The site in question asks a binder to cover exposed leucines and alanines while also accommodating the acidic, basic and hydroxyl side chains scattered among them. Burying the greasy patches without stranding their polar neighbours is the chemical problem. The target is a family 3 extracellular solute-binding protein from an unclassified Sphingopyxis, possibly just one domain of it, and the binder is a helical miniprotein of 94 residues. Every structure and outcome here comes from computational prediction, and no binding has been measured.

Target sequence: MYRPCFRRWITAALIALPLAGCDALPKDPDGTLTAIEARGEIRVAATAPLPPEALRLLDRLQKRTHAISRVETGELEPLLARLDEGGVDLVVAPFRKGTLLETAAALSPPLATSGQGEKAIEWRAAMKNGENRWISVVEASTRDGGDPQ

Starting binder: SEEERRERLLKRFILYVYRYVRKVYRSSRSREEAFRKLKRKIPDAPDELIDELLDYVEEAERSGDYNPKDVIRRMRRIVMNYLKEEFEFQKKNQ

Computed backbone of the complex, before any changes:
Amino acid sequence: MYRPCFRRWITAALIALPLAGCDALPKDPDGTLTAIEARGEIRVAATAPLPPEALRLLDRLQKRTHAISRVETGELEPLLARLDEGGVDLVVAPFRKGTLLETAAALSPPLATSGQGEKAIEWRAAMKNGENRWISVVEASTRDGGDPQ
Amino acid sequence: SEEERRERLLKRFILYVYRYVRKVYRSSRSREEAFRKLKRKIPDAPDELIDELLDYVEEAERSGDYNPKDVIRRMRRIVMNYLKEEFEFQKKNQ
């Protein structure tokens, strides 16, 4: 059992298992929101043509961040690998209702849903785990009527 | 390389899946309750896949250790079978 703290301090105290000090972990390790704002660009990737609801999300994100979305297309697996490394800021794709991919990426609420029951298809935006400021901005931008136009 | 990036993502994803299933297992009063929670999370997954995830987590909990290399080695097949279904779904919905 390991708690991430300052490594030098912990070396002498490796007698006990749980470590407090989880506050030593960096929040927003890539600084995604700050980088978007500085770059003036949101690096977006999609696996298929974006539905209107996703286009509205991107419009709101552009207004909130003062950045322009650049959208490329690709396949989900390589795009998720790029997301995980910080090579894109947002991946927009259709997902099954219910997916373990939520463990590897932060998924927005459904932007658009089609189909019925357990076979429903849910368009979602995926964000790198741990980029909490960016995740918060994206989630806030999914809600109707919340933001200036 | 792209192959190296995909391998790094796979390893992290295997570890994320393990931790999630372990969290569900530890928070459940029985294996049957954990199974029901996982089935709600991934209703399209075959029951056999959910059982395989729980079999490994149960064994790891009984042995009392966590070794990331062992988790990656032993769960790779199970997780790759799951991902194959997810990525095939994506291709059909492009």

Each candidate makes one edit to the incumbent, meaning the best design so far, and is compared with it.

## Candidate 1: Gln90 to Asn

Gln90, on the binder's fourth helix, packs against target Leu76 and Pro94 and hydrogen-bonds to Thr47 and the Pro94 backbone. Shortening it to Asn brings a large predicted gain, and this candidate becomes the incumbent. Asn keeps both hydrogen bonds and packs against Thr47 and Leu76. The shorter amide may fit more snugly here, though so small a change in contacts hardly explains the size of the gain.

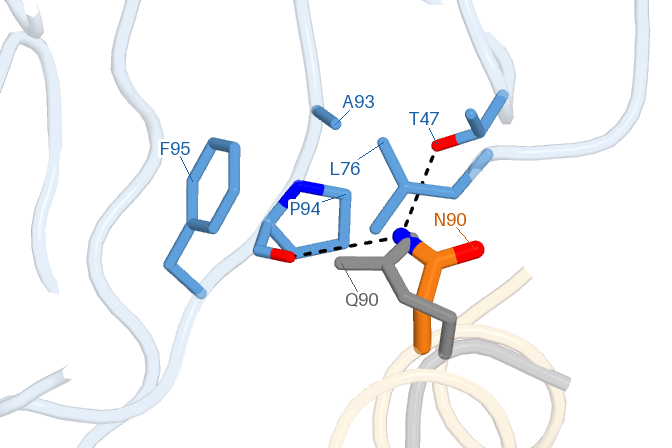
Gln90 to Asn beside Thr47, Leu76 and Pro94, with the old side chain gray, the new one orange and target residues blue. The close-ups each come from a single predicted structure, whose polar contacts are dashed; the description keeps to bonds found in a majority of the models.

## Candidate 2: Val17 to Leu

Val17, on the first helix, only grazes target Leu100 and Thr103. With Leu in its place, the design underperforms badly in silico and is dropped. Leu does pack against both residues, but the binder's Tyr16 loses target Ala104, Tyr20 loses Thr103 and Ile42 loses Thr99. The extra bulk probably pushes its neighbours off the surface.

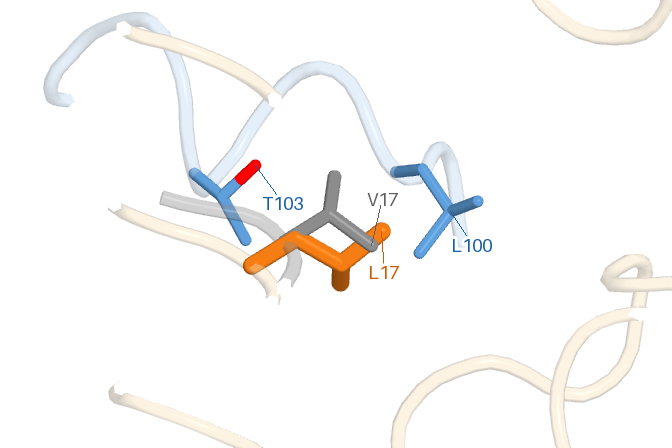
Val17 to Leu, next to target Leu100 and Thr103.

## Candidate 3: Leu9 to Tyr

Leu9, also on the first helix, lies against target Leu80, Ala81 and Asp84. The Tyr version outperforms the incumbent in silico and replaces it. The ring has the same three partners, while the binder's Arg12 gains a salt bridge to target Glu85 and its Tyr16 reaches Asp84. Two contacts with target Thr99 are lost. A broader side chain plausibly seats this helix better on the target.

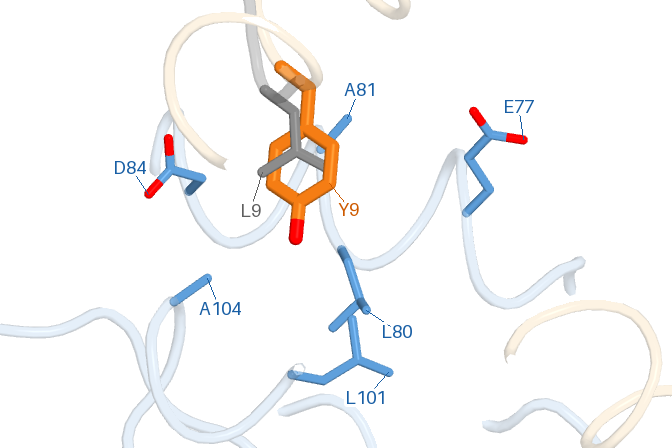
Leu9 to Tyr, among target residues including Leu80, Ala81 and Asp84.

## Candidate 4: Glu2 to Leu

Near the binder's N-terminus, Glu2 just brushes target Pro78. Changing it to Leu leaves the prediction essentially level, so the incumbent stays. Leu makes no lasting contact, and presumably sits too far out to bury anything.

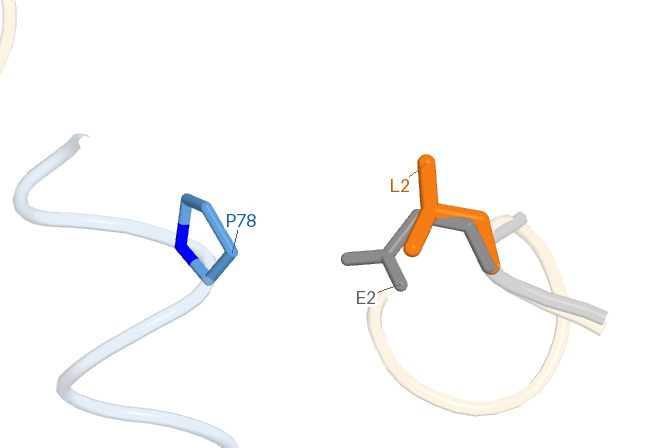
Glu2 to Leu, near target Pro78.

## Candidate 5: Glu86 to Asp

Glu86, on the fourth helix, forms a salt bridge with target Arg96 and a hydrogen bond with Thr99. Asp here gives a large predicted loss and is not kept. Both interactions survive, and Asp adds packing against Leu101. However, the binder's Arg12 loses its bridge to target Glu85, Tyr16 stops packing on Asp84 and Asp44 stops packing on Arg96. Reaching the same partners with a shorter arm may pull the binder out of position.

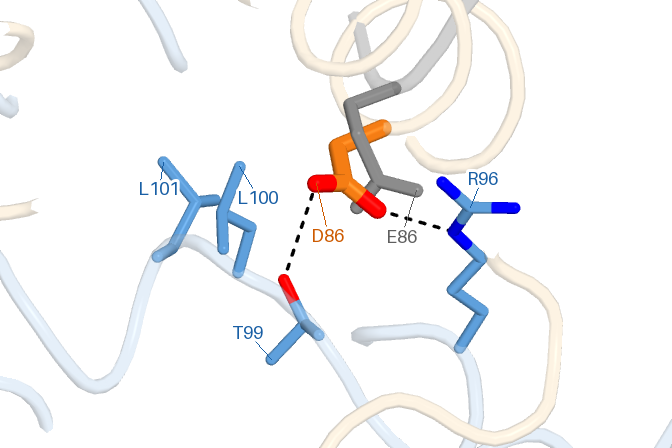
Glu86 to Asp, with target Arg96, Thr99, Leu100 and Leu101.

## Candidate 6: Phe89 to Asp

One turn further along, Phe89 rests against target Phe95 and Arg96. The Asp candidate underperforms by a wide margin in silico, and Phe is retained. Asp forms a salt bridge with Arg96 but gives up the ring's packing, and across the interface the binder's Tyr16 lets go of target Asp84. An exposed ion pair is probably a poor exchange for an aromatic face laid against the arginine.

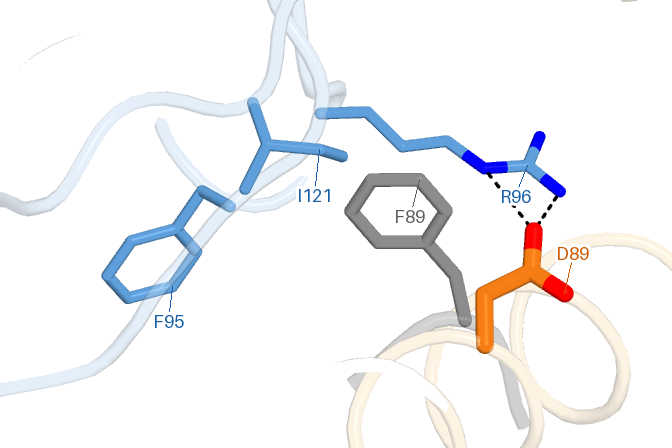
Phe89 to Asp, with target Phe95, Arg96 and Ile121.

## Candidate 7: Ile42 to Phe

Ile42, in the loop after the binder's second helix, touches only target Leu100 in the incumbent. Phe yields a predicted gain and is carried forward. Its ring spans Thr99, Leu100 and Thr103, and the binder's Ala45 also settles onto Leu100. Fuller cover of this patch seems to outweigh the costs: Val17 leaves Leu100, Asn90 loses its hydrogen bond to Thr47, and Asp44 comes close to the like-charged target Glu118.

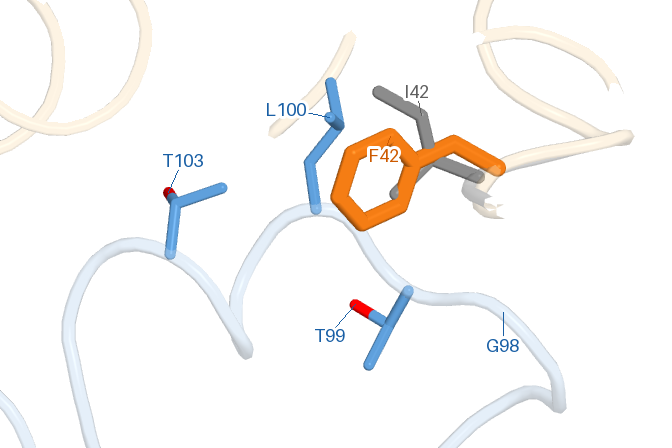
Ile42 to Phe, against target Gly98, Thr99, Leu100 and Thr103.

## Candidate 8: Leu49 to Ser

Leu49, on the third helix, also packs against target Leu100. Replacing it with Ser produces a large predicted loss, and the edit is discarded. Ser has no stable contact with the target, and the binder's Ala45 slips off Leu100 too, although Val17 returns to it. A small polar side chain likely opens a gap in the hydrophobic enclosure around that leucine.

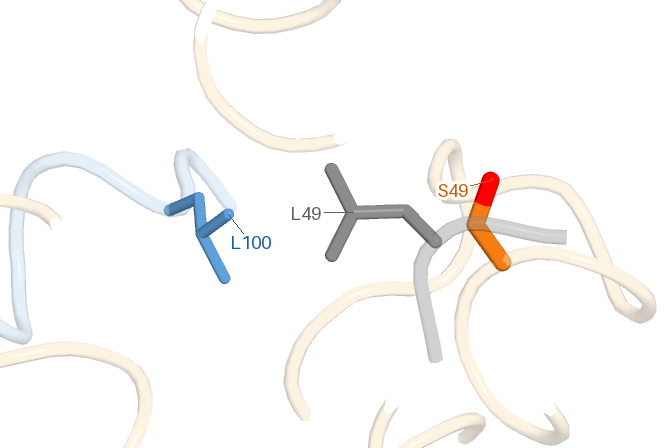
Leu49 to Ser, beside target Leu100.

## Candidate 9: Phe89 to Tyr

Phe89 now packs against target Arg96 and Ile121. Tyr performs about equally in silico, leaving the incumbent in place. It holds the same two partners, and its hydroxyl adds no hydrogen bond to the target. Taken with the Asp result, this suggests that the ring is what matters here.

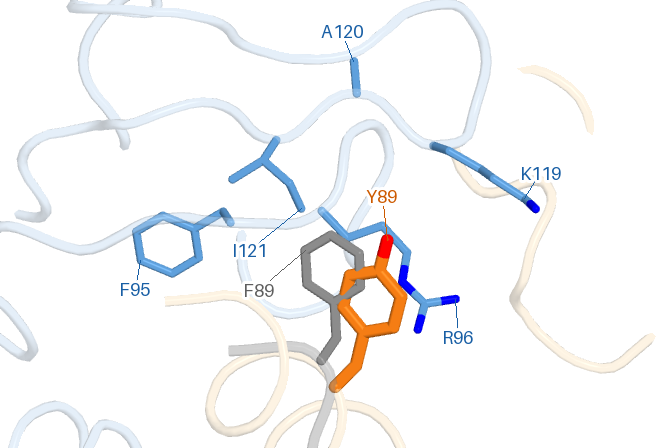
Phe89 to Tyr, among target residues including Phe95, Arg96 and Ile121.

## Candidate 10: Tyr20 to Phe

Tyr20, on the first helix, leans on target Thr103. Removing its hydroxyl to give Phe makes no real difference to the prediction, and Tyr stays. Phe meets Thr103 as well, so the ring appears sufficient for this contact.

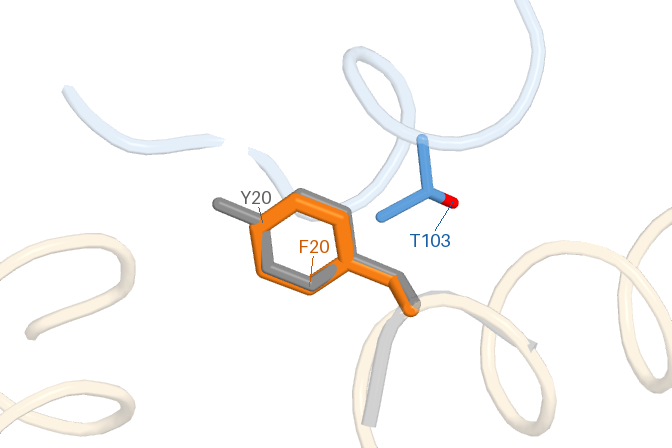
Tyr20 to Phe, beside target Thr103.

## Candidate 11: Glu2 to Ile

Glu2 has no persistent target partner in the current incumbent. The Ile candidate comes out even in silico and is not adopted. Like Leu before it, Ile finds nothing to pack against, consistent with a position outside the working interface.

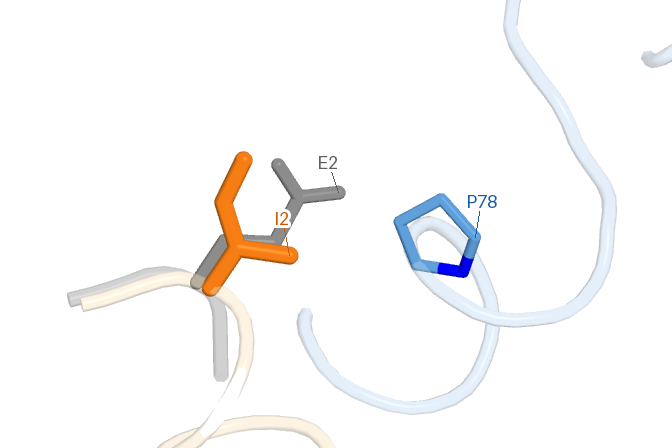
Glu2 to Ile, near target Pro78.

## Candidate 12: Phe13 to Asn

Phe13 reaches from the first helix to target Leu100, Leu101 and Ala104. A large predicted loss follows the change to Asn, so the incumbent stands. Asn only skims Leu101, Thr103 and Ala104, while the binder's Tyr16 loses target Asp84 and Ala45 loses Leu100. A small amide probably cannot fill this hydrophobic space, and would give up water to sit there with little in return.

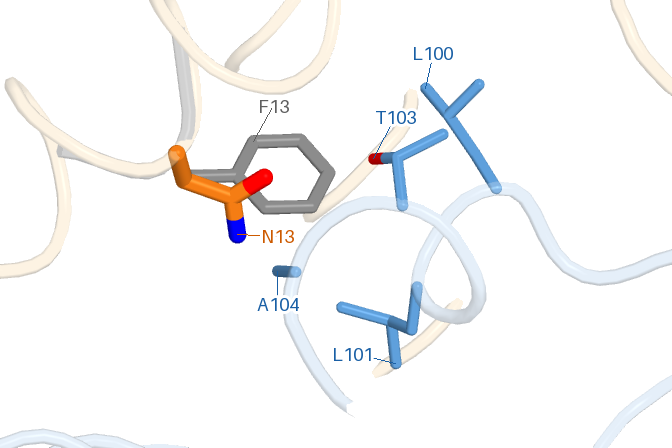
Phe13 to Asn, facing target Leu100, Leu101, Thr103 and Ala104.

## Candidate 13: Tyr16 to Phe

Tyr16 hydrogen-bonds to target Asp84 and packs against Asp84, Thr103 and Ala104. With Phe, the prediction is much the same, and the edit is not kept. The ring stays on Thr103 and Ala104 and picks up Asn129. Its contacts with Asp84 disappear, as does the bridge from binder Arg12 to target Glu85. Either those interactions contribute little, or other small shifts make up for them.

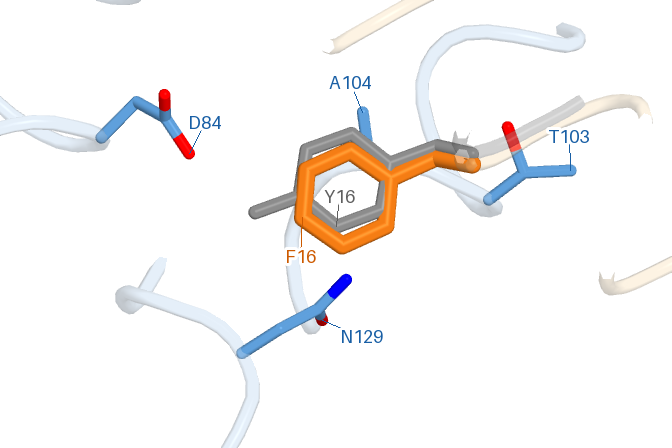
Tyr16 to Phe, with target Asp84, Thr103, Ala104 and Asn129.

## Candidate 14: Glu86 to Asp

This edit recurs with Phe42 now present, where Glu86 packs against target Arg96 as well as bonding to it and to Thr99. Again Asp underperforms severely in silico, and Glu remains. Asp keeps those contacts and adds Leu101, but the binder's Asp44 stops packing on Arg96, Ala45 leaves Leu100, and Tyr82 loses its hydrogen bond to the Leu100 backbone. Two similar results suggest that Glu's length sets a spacing the neighbouring contacts depend on.

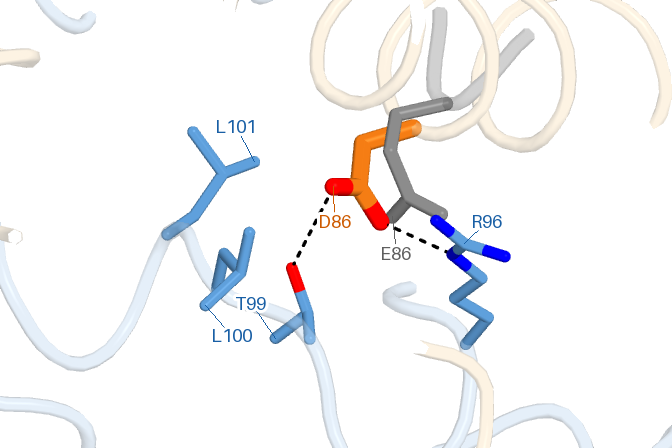
Glu86 to Asp in the Phe42 design, with target Arg96, Thr99, Leu100 and Leu101.

## Candidate 15: Asn90 to Gln

Asn90 packs against target Thr47 and Leu76 and hydrogen-bonds to the Pro94 backbone. Restoring the original Gln is neutral in silico, so Asn is retained. Gln packs on Leu76 and Pro94 and trades the backbone hydrogen bond for one to Thr47. The earlier advantage of Asn may depend on the surrounding design, which has since acquired Tyr9 and Phe42; the contacts do not settle why.

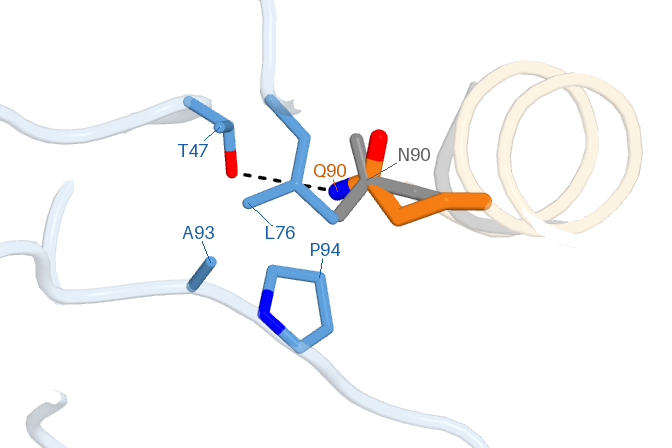
Asn90 to Gln, with target Thr47, Leu76, Ala93 and Pro94.

## Candidate 16: Arg12 to Tyr

Arg12, on the first helix, packs against target Asp84 and forms salt bridges with both Asp84 and Glu85. Tyr gives a predicted loss and is set aside. It makes only glancing contact with Asp84, and the binder's Tyr16 stops packing there too. The likely reason is that a neutral ring cannot replace a flexible positive charge facing two carboxylates.

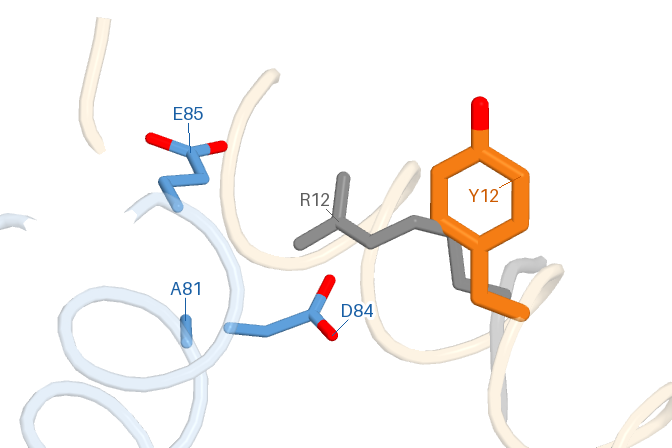
Arg12 to Tyr, opposite target Ala81, Asp84 and Glu85.

## Candidate 17: Lys41 to Phe

Lys41, on the second helix, makes a salt bridge with target Glu102. The Phe candidate matches the incumbent in silico without displacing it. The bridge is gone and the ring merely brushes Gly98. This ion pair is probably exposed enough to water to be worth little.

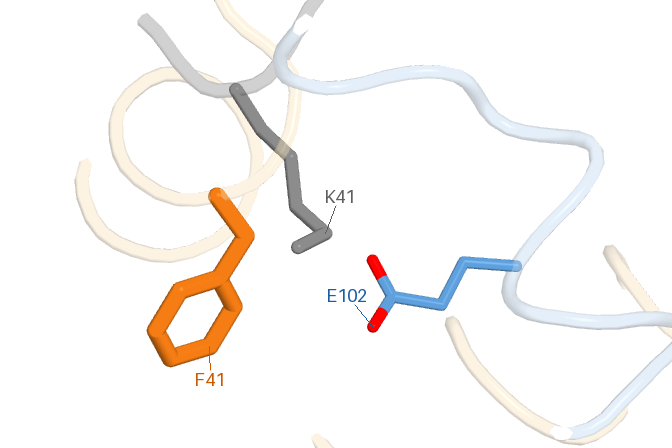
Lys41 to Phe, near target Glu102.

## Candidate 18: Glu85 to Asn

The binder's own Glu85, on the fourth helix, is at the edge of contact with target Arg96. Asn brings neither a predicted gain nor a loss, and the incumbent is unchanged. It touches Arg96 just as lightly, so the charge here seems to contribute little.

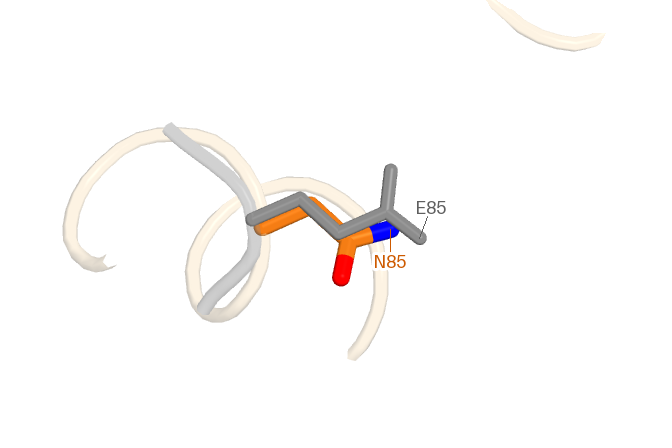
Binder Glu85 to Asn, with no target residue near enough to be drawn.

## What the target asks of a binder

The best design is candidate 7, carrying Gln90 to Asn, Leu9 to Tyr and Ile42 to Phe. It far outperforms the starting binder in silico, and its interface is predicted with confidence.

Final binder: SEEERRERYLKRFILYVYRYVRKVYRSSRSREEAFRKLKRKFPDAPDELIDELLDYVEEAERSGDYNPKDVIRRMRRIVMNYLKEEFEFNKKNQ

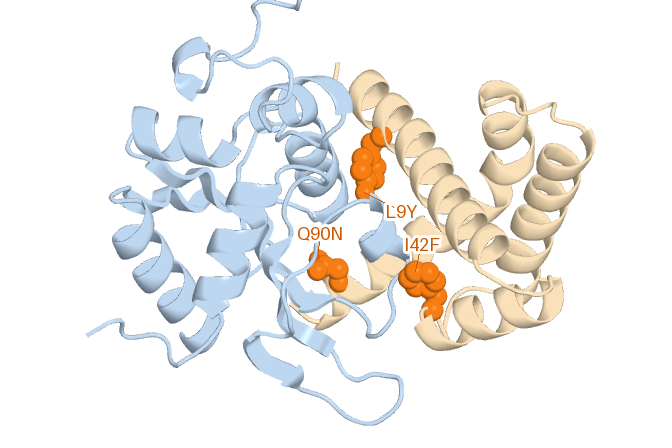
The final complex, with the target pale blue, the binder pale orange and the side chains that differ from the start as orange spheres.

The predictions favor a hydrophobic enclosure around target Leu100 and its neighbours, built from the binder's Phe13, Phe42 and Leu49, with the compact Val17 preferred to Leu. They favor Tyr9 over target Leu80 and Ala81, and a positive Arg12 facing the target's Asp84 and Glu85. Target Arg96 is best served by a full-length Glu at binder position 86 and an aromatic ring at 89. Phe and Tyr do equally well at binder positions 16, 20 and 89. Both amides suit position 90 in the final design, though Asn is much better in the starting one. Positions 2, 41 and 85 are indifferent to the edits tried.

The changes to avoid, by these predictions, are small polar residues at binder positions 13, 49 and 89, extra bulk at 17, a shorter acid at 86 and loss of the charge at 12. A new contact deserves to be judged by its effect on the whole interface, since Leu17, Asp86 and Asp89 each add one and still bring large predicted losses.